# A Nanobody Against Streptomyces Thioredoxin: Substitutions at the Interface

The target was thioredoxin from Streptomyces, a small redox protein that reduces disulfide bonds in other proteins. The binder was a nanobody, a single antibody domain that reaches its target mainly through three loops, CDR1 to CDR3. Every structure and every outcome described here was computed by a prediction model; none was measured in the laboratory.

Target sequence: MVEFTADWCPPCRQMGPVLSALAAEEGERLKVVQLNVDDNPLTTNAYKVLSMPTFMVFRDGEPVRSMVGARPKRRLLAELSEVL
Starting nanobody sequence: QVQLVESGGGSVQAGGSLRLSCAASGYTYSIVRVAWFRQAPGKGDERVAVIDIGDGSTNYADSVKGRFTISQDNAKNTVYLQMNSLKPEDTALYYCASYDEESPDRYRRNWGQGTQVTVSS

Residues were numbered sequentially along each chain as shown, not by an antibody scheme. The target site combined a greasy patch (Trp8, Pro10, Pro11, Leu50, Met52 and Val68) with one prominent charge, Asp38.

In the starting model, the binder's CDR3 did most of the work. Its Tyr107 lay against target Trp8, Pro10 and Pro11, and its backbone hydrogen-bonded to the backbone of Met52. Binder Tyr99 packed on Trp8 and hydrogen-bonded to Asp38. Binder Arg109 formed a salt bridge with Asp38, packed on Val37, hydrogen-bonded to that residue's backbone through its side chain, and paired backbone to backbone with Leu50. Around these, binder Glu102 hydrogen-bonded to Ser51, Asp105 met Ala70, Arg106 packed on Val68 and Arg108 on Leu50. Outside CDR3, binder Arg33 in CDR1 packed on Trp8, while framework Phe37, Asp45 and Arg47 contacted Asp38 or Pro41. This was the first "best design so far".

## 1. Positions 99, 105 and 108

The first mutant carried three CDR3 substitutions: tyrosine 99 to leucine, aspartate 105 to serine and arginine 108 to leucine. It ranked far lower than the best design so far, which stayed unchanged. The model settled on no reliable placement, so the new contacts could not be read. In the parent, Tyr99 had joined target Trp8 and Asp38, Asp105 had packed on Ala70, and Arg108 on Leu50. Leucine 99 could not replace the hydrogen bond to Asp38, which may be part of the cost.

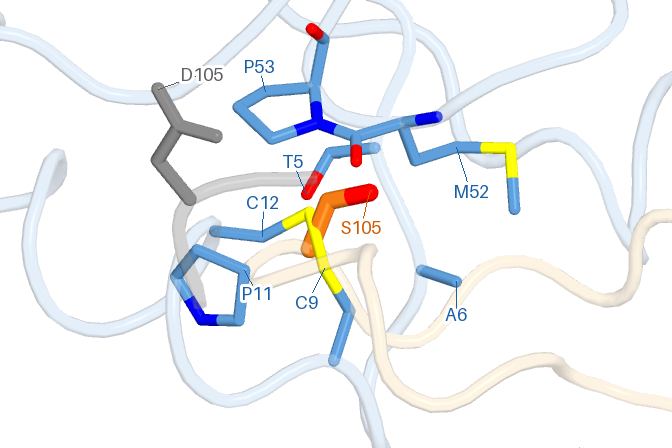
Aspartate 105 to serine, with the variant laid onto the earlier design's pose; the old side chain is gray, the new one orange, and target residues including Pro11, Met52 and Pro53 are blue. Each close-up shows one of several predicted models, with close polar atoms joined by dashes; the description keeps to bonds found in a majority of the models.

## 2. Positions 33, 106 and 108

This mutant combined arginine 33 to tryptophan in CDR1 with arginine 106 to tryptophan and arginine 108 to valine in CDR3. The modelled interface deteriorated sharply, and the best design so far was kept. The three arginines had packed on target Trp8, Val68 and Leu50 respectively, but the mutant's own pose was too uncertain to show what replaced those contacts. Tryptophan 106 was probably too bulky for its place beside Val68, though the trial did not isolate it.

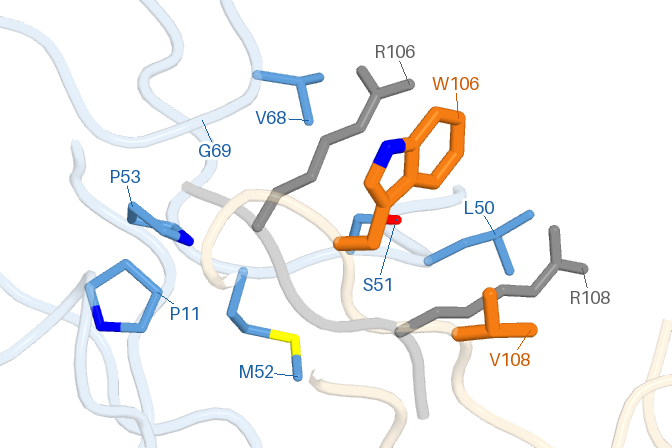
Arginine 106 to tryptophan and arginine 108 to valine, laid onto the earlier design's pose, with target Leu50, Met52 and Val68 among the residues drawn.

## 3. Positions 33, 106 and 109

Here arginine 33 became lysine, arginine 106 became aspartate and arginine 109 became alanine. Together the substitutions were predicted to impair binding severely, so none was carried forward. Again no dependable pose emerged. The parent's Arg109 had been the busiest of the three, linking target Val37, Asp38 and Leu50. Alanine offered neither a charge for Asp38 nor much bulk for packing, a likely contributor to the loss.

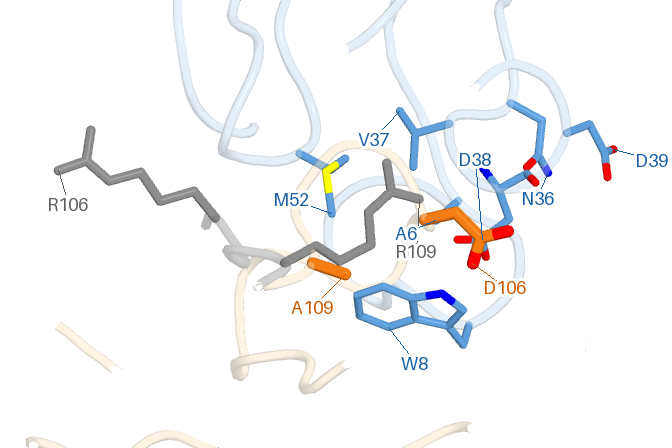
Arginine 109 to alanine and arginine 106 to aspartate, laid onto the earlier design's pose, with target Trp8, Val37 and Asp38 among the residues drawn.

## 4. Positions 33, 99 and 106

The next mutant took arginine 33 to alanine, tyrosine 99 to phenylalanine and arginine 106 to histidine. It ranked lower than the best design so far, and this time the pose could be read. Alanine 33 made only slight contact with target Trp8. Phenylalanine 99 packed on Ala6, Trp8, Cys9 and Met52 but lost the hydrogen bond to Asp38. Histidine 106 still packed on Val68, adding Ser51 and Gly69. Elsewhere, binder Arg47 gained a salt bridge with Asp7, while Tyr107 lost its packing on Trp8 and Arg109 its side-chain hydrogen bond to the Val37 backbone. The new contacts apparently did not repay the lost polar ones.

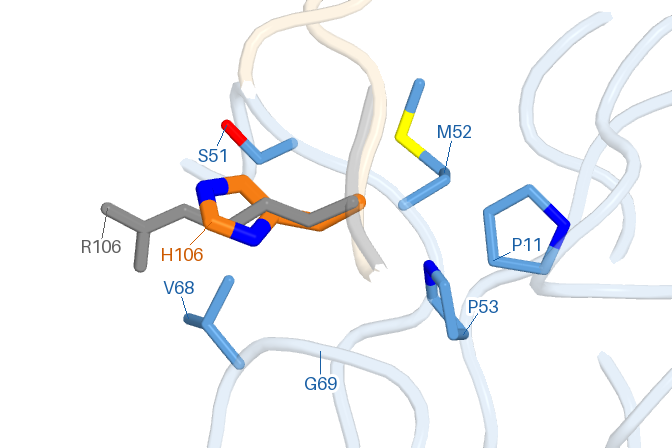
Arginine 106 to histidine, with target Ser51, Val68 and Gly69 among the residues drawn.

## 5. Positions 102, 105 and 108

Three polar substitutions followed in CDR3: glutamate 102 to glutamine, aspartate 105 to asparagine and arginine 108 to threonine. Binding was predicted to be impaired, plainly though not drastically, and the starting design remained in place. In it, Glu102 had hydrogen-bonded to target Ser51, Asp105 had met Ala70, and Arg108 had packed on Leu50. Glutamine and asparagine are close in size to the residues they replaced. With no trustworthy pose for the mutant, the contacts did not explain the drop.

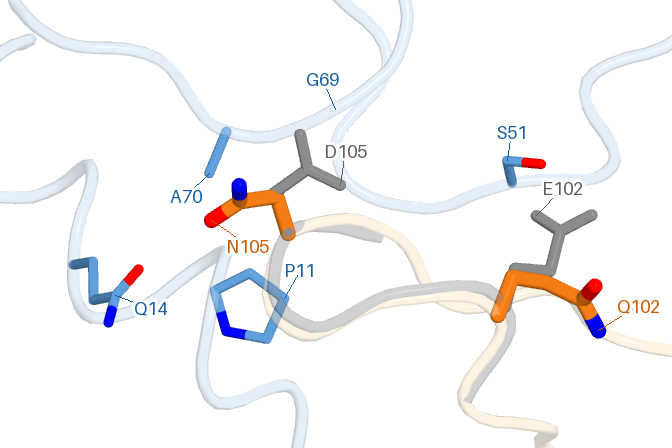
Aspartate 105 to asparagine and glutamate 102 to glutamine, with target Ser51, Gly69 and Ala70 among the residues drawn.

## 6. Positions 99, 106 and 107

This mutant paired tyrosine 99 to methionine with arginine 106 to tryptophan and tyrosine 107 to tryptophan. It ranked far below the best design so far and was dropped. Tyr107 had held the centre of the parent interface, against target Trp8, Pro10 and Pro11, and the model found no firm position for the altered loop. Methionine 99 lacked the hydroxyl that had bonded to Asp38, one plausible source of the damage among three.

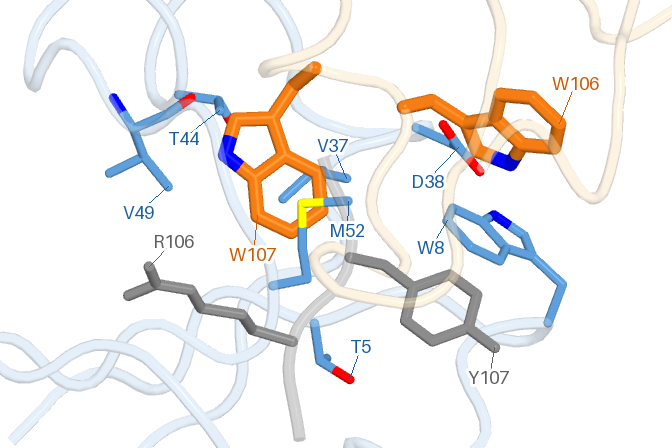
Tyrosine 107 to tryptophan and arginine 106 to tryptophan, laid onto the earlier design's pose, with target Trp8, Asp38 and Met52 among the residues drawn.

## 7. Positions 99, 102 and 104

Tyrosine 99 to arginine, glutamate 102 to valine and proline 104 to glutamate came next, all in CDR3. The modelled interface became much worse, leaving the best design so far as it was. The parent's Pro104 had only grazed target Pro11, whereas Tyr99 and Glu102 had made hydrogen bonds to Asp38 and Ser51. The mutant's contacts remained unresolved. Arginine 99 had no aromatic ring to set against Trp8, which may have mattered.

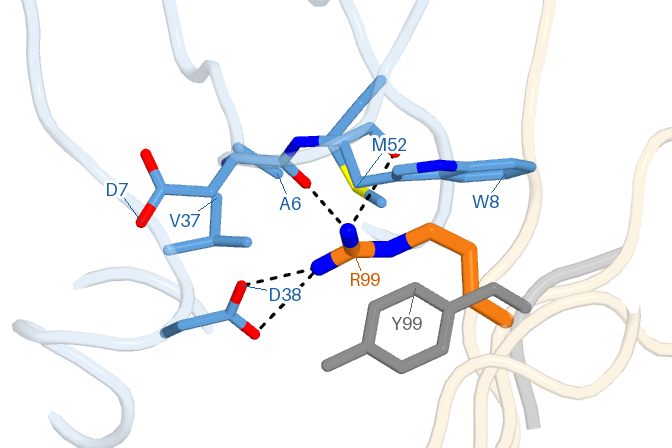
Tyrosine 99 to arginine, with target Trp8, Val37 and Asp38 among the residues drawn.

## 8. Positions 105, 106 and 107

Three nonpolar side chains entered CDR3 together: aspartate 105 to valine, arginine 106 to methionine and tyrosine 107 to isoleucine. The mutant ranked level with the best design so far, and was not carried forward. Valine 105 kept both the packing on target Ala70 and the backbone pairing with it. Methionine 106 packed on Val68 and also Gly69. Isoleucine 107 kept Trp8, Pro11 and the backbone bond to Met52, exchanging Pro10 for Cys9. Binder Val32 newly packed on Trp8, and Arg47 formed a salt bridge with Asp7. Nonpolar side chains seemed to suit this largely nonpolar surface.

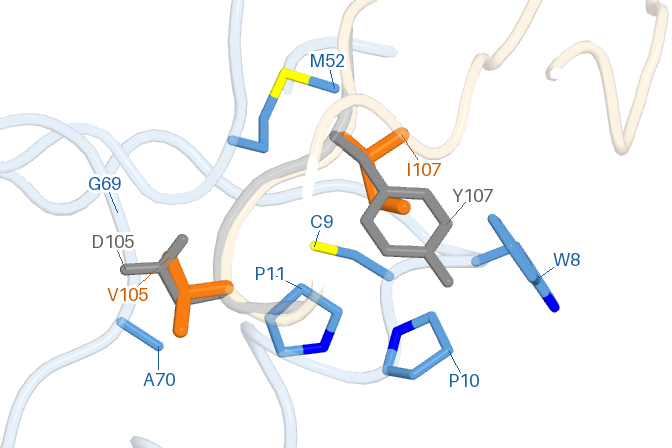
Tyrosine 107 to isoleucine and aspartate 105 to valine, with target Trp8, Pro11 and Ala70 among the residues drawn.

## 9. Positions 99, 107 and 109

The next substitutions were conservative: tyrosine 99 to phenylalanine, tyrosine 107 to phenylalanine and arginine 109 to lysine. Even so, the mutant ranked lower than the starting design, still the best so far. Phenylalanine 107 reproduced every contact of its parent. Phenylalanine 99, however, touched target Ala6, Trp8 and Asp38 only lightly, without the former hydrogen bond. Lysine 109 kept the salt bridge with Asp38 and the backbone pairing with Leu50, but lost both contacts with Val37. Gains by binder Val32 on Trp8 and Arg47 with Asp7 did not compensate. Loss of polar contacts at 99 and 109 was the likeliest reason.

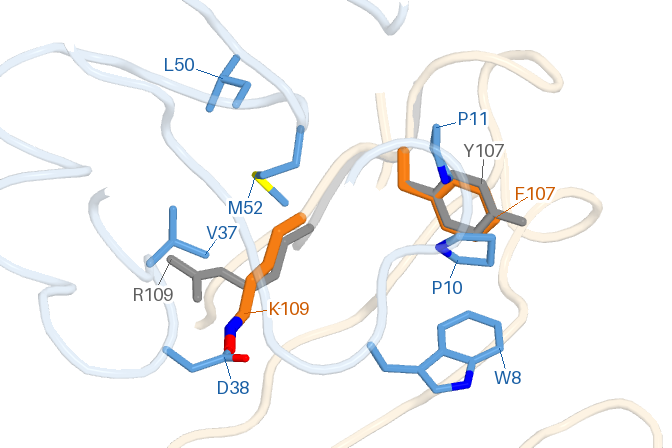
Tyrosine 107 to phenylalanine and arginine 109 to lysine, with target Trp8, Val37 and Asp38 among the residues drawn.

## 10. Positions 33, 102 and 106

Arginine 33 to methionine in CDR1 was joined by glutamate 102 to serine and arginine 106 to tyrosine in CDR3. Predicted binding was impaired severely, and no substitution was retained. Arg33 had packed on target Trp8, Glu102 had hydrogen-bonded to Ser51, and Arg106 had packed on Val68. Where the new side chains went could not be determined. Serine is much shorter than glutamate and may have failed to reach Ser51.

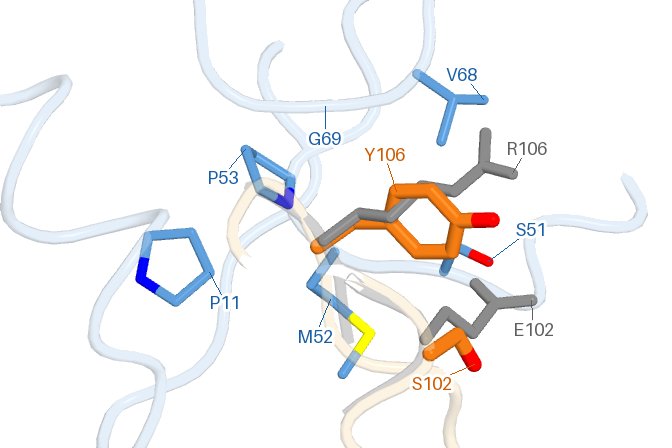
Arginine 106 to tyrosine and glutamate 102 to serine, with target Ser51, Val68 and Gly69 among the residues drawn.

## 11. Positions 105, 107 and 108

This mutant changed aspartate 105 to leucine, tyrosine 107 to histidine and arginine 108 to lysine. It fell far behind the best design so far, which stood. The parent's contacts with target Ala70, Trp8, the two prolines and Leu50 were all put at risk, and no stable arrangement was predicted in their place. Histidine is smaller and more polar than tyrosine, so it probably covered the greasy patch less well.

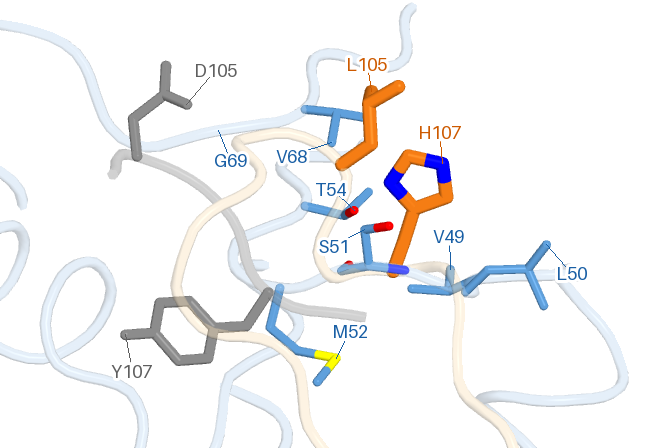
Tyrosine 107 to histidine and aspartate 105 to leucine, laid onto the earlier design's pose, with target Leu50, Met52 and Val68 among the residues drawn.

## 12. Positions 104, 107 and 108

Proline 104 to aspartate, tyrosine 107 to arginine and arginine 108 to phenylalanine were tried together. The modelled interface collapsed in rank, so the parent was kept. Pro104 had contributed little beyond a light touch on target Pro11, but Tyr107 had been central. The mutant yielded no usable contacts. An arginine at 107 would have brought charge to a nonpolar surface, a probable penalty.

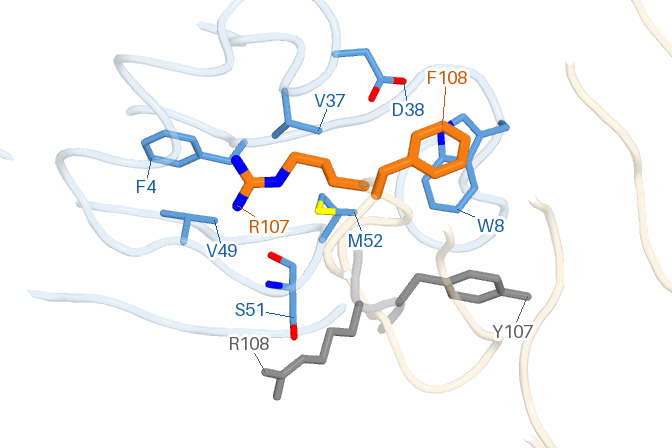
Tyrosine 107 to arginine and arginine 108 to phenylalanine, laid onto the earlier design's pose, with target Trp8, Val37 and Met52 among the residues drawn.

## 13. Positions 105, 108 and 109

The substitutions here were aspartate 105 to glutamate, arginine 108 to tyrosine and arginine 109 to leucine. The mutant ranked far lower, and the starting design continued as the best so far. Arg109 had bridged to target Asp38 and contacted Val37, while Asp105 and Arg108 had packed on Ala70 and Leu50. The variant's placement was too doubtful to compare. Leucine 109 could not form the salt bridge, a possible but unisolated cause.

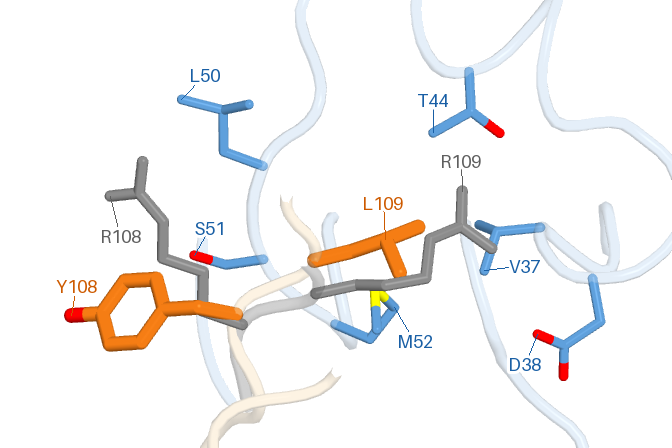
Arginine 109 to leucine and arginine 108 to tyrosine, with target Val37, Asp38 and Leu50 among the residues drawn.

## 14. Positions 99, 105 and 107

Tyrosines 99 and 107 both became phenylalanine again, now alongside aspartate 105 to glycine. Binding was predicted to be much poorer than for the best design so far, and nothing was carried forward. The same phenylalanine pair had earlier given a readable pose with lysine 109; with glycine 105 and the original Arg109, it gave none. Glycine had no side chain to pack on target Ala70, which may have added to the harm.

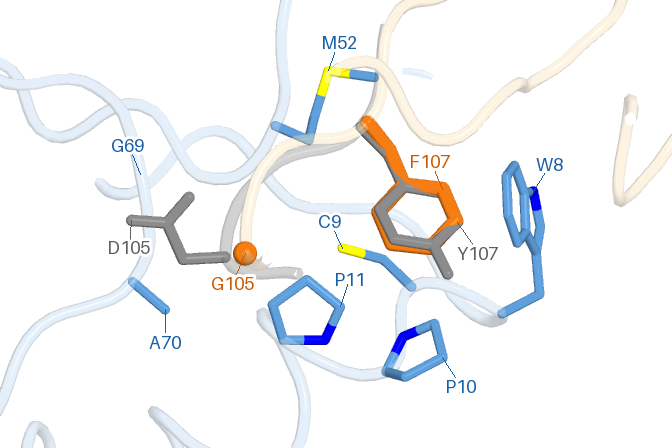
Tyrosine 107 to phenylalanine and aspartate 105 to glycine, with target Trp8, Pro11 and Ala70 among the residues drawn.

## 15. Positions 99, 104 and 105

In this mutant, tyrosine 99 became lysine, proline 104 became valine and aspartate 105 became asparagine. It ranked far lower, leaving the parent in place. Tyr99 had combined packing on target Trp8 with a hydrogen bond to Asp38; Asp105 had packed on Ala70. No convincing bound arrangement replaced them. Lysine carries a positive charge but no aromatic ring, so it probably made a poor partner for Trp8.

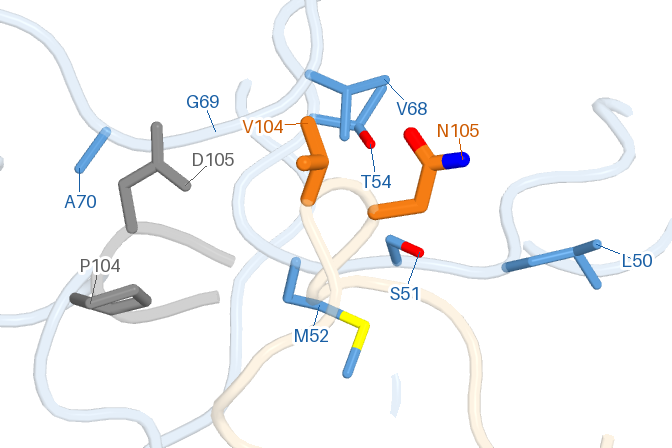
Aspartate 105 to asparagine and proline 104 to valine, laid onto the earlier design's pose, with target Ser51, Val68 and Ala70 among the residues drawn.

## 16. Positions 105, 107 and 108

Aspartate 105 to glutamate, tyrosine 107 to asparagine and arginine 108 to glycine formed the next set. The modelled interface deteriorated greatly, and the best design so far did not change. Tyr107's broad contact with target Trp8, Pro10 and Pro11 was the largest feature affected, and the model offered no clear substitute. Asparagine is small and polar, and so probably ill suited to that patch.

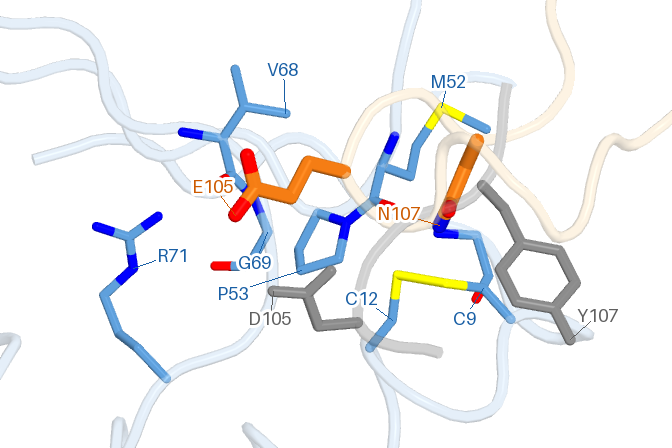
Tyrosine 107 to asparagine and aspartate 105 to glutamate, laid onto the earlier design's pose, with target Met52, Val68 and Gly69 among the residues drawn.

## 17. Positions 100, 105 and 109

This mutant carried aspartate 100 to asparagine, aspartate 105 to tyrosine and arginine 109 to leucine. The modelled interface improved, and all three substitutions were carried forward in a new best design. Residue 100 had no steady target contact before or after. Tyrosine 105 kept the packing and backbone pairing with target Ala70. Leucine 109 gave up the salt bridge with Asp38 and the Val37 contacts, but kept its backbone bond to Leu50 and packed on Leu50 and Met52. Binder Phe37, Asp45 and Arg47 gained packing on Pro41, Leu42 and Asp38, while Arg108 lost its packing on Leu50. The added nonpolar packing may have outweighed the lost charge pair.

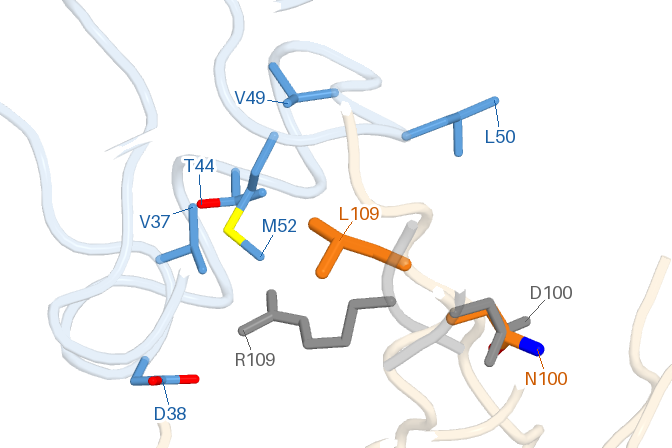
Arginine 109 to leucine and aspartate 100 to asparagine, with target Asp38, Leu50 and Met52 among the residues drawn.

## 18. Positions 54, 106 and 109

Built on that new parent, this mutant took glycine 54 to arginine in CDR2, arginine 106 to valine and leucine 109 back to arginine. It ranked far higher and became the best design so far, with all three substitutions retained. Arginine 54 made no steady target contact. Arg106 had only brushed the target in the parent; valine 106 packed on Val68. Arginine 109 recovered the salt bridge with Asp38, both Val37 contacts and the backbone pairing with Leu50, giving up its predecessor's packing on Leu50 and Met52. Arg108 packed on Leu50 once more. The regained charge pairing with Asp38 probably helped, but the trial did not separate it from the other changes.

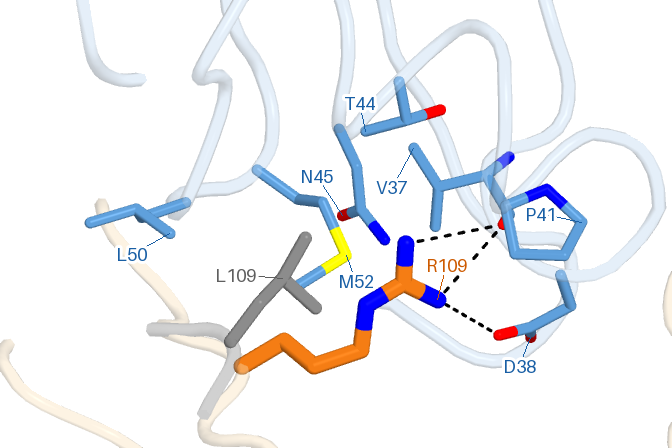
Leucine 109 to arginine, with target Val37, Asp38 and Leu50 among the residues drawn.

## The final design and what the target favoured

The last mutant was the best overall, and was predicted to bind far better than the start. It differed from the starting design by arginine 54, asparagine 100, tyrosine 105 and valine 106.

Final nanobody sequence: QVQLVESGGGSVQAGGSLRLSCAASGYTYSIVRVAWFRQAPGKGDERVAVIDIRDGSTNYADSVKGRFTISQDNAKNTVYLQMNSLKPEDTALYYCASYNEESPYVYRRNWGQGTQVTVSS

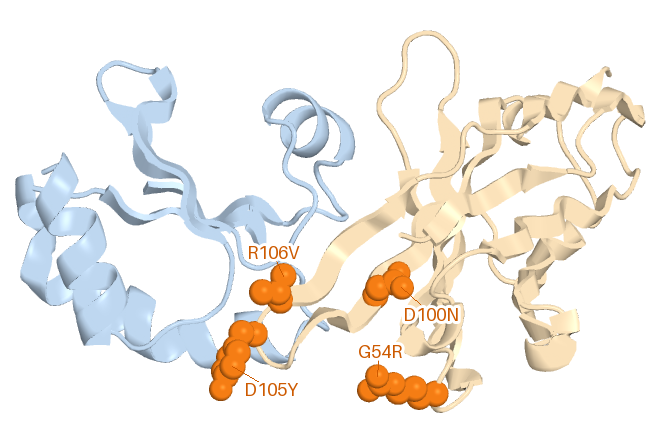
The whole final complex, with the target in pale blue, the binder in pale orange, and the side chains that differ from the start as orange spheres.

The predictions favoured a binder whose CDR3 covered the target's greasy patch while answering Asp38 with polar groups. At 107, a large side chain able to pack on Trp8 and the prolines was preferred. Tyrosine served in the best design and isoleucine was tolerated in one combination, whereas polar or charged replacements appeared only in mutants that fell far behind. At 99, tyrosine offered both an aromatic face for Trp8 and a hydrogen bond to Asp38; every replacement occurred in a lower-ranking mutant.

At 109, arginine was favoured for its reach to Val37 and Asp38. Leucine had a place in one improved mutant, so the salt bridge was helpful rather than proven essential. At 106, a compact nonpolar residue such as valine suited Val68, and methionine was tolerated; aspartate and the aromatic side chains tried there came with losses. Position 105 accepted tyrosine or valine against Ala70, but not every nonpolar choice, since leucine appeared in a failed combination.

Arginine was the safest choice at 33 and 108, although the contacts did not fully explain why. Glutamate 102 was best left alone, yet its bond to Ser51 was absent from the final interface, so its role stayed unclear. The framework helped too, with Trp111 packing on Pro41 and hydrogen-bonding to Asn45 in the final model. Since the substitutions were always made in threes, these preferences were patterns across combinations, not proven effects of single residues.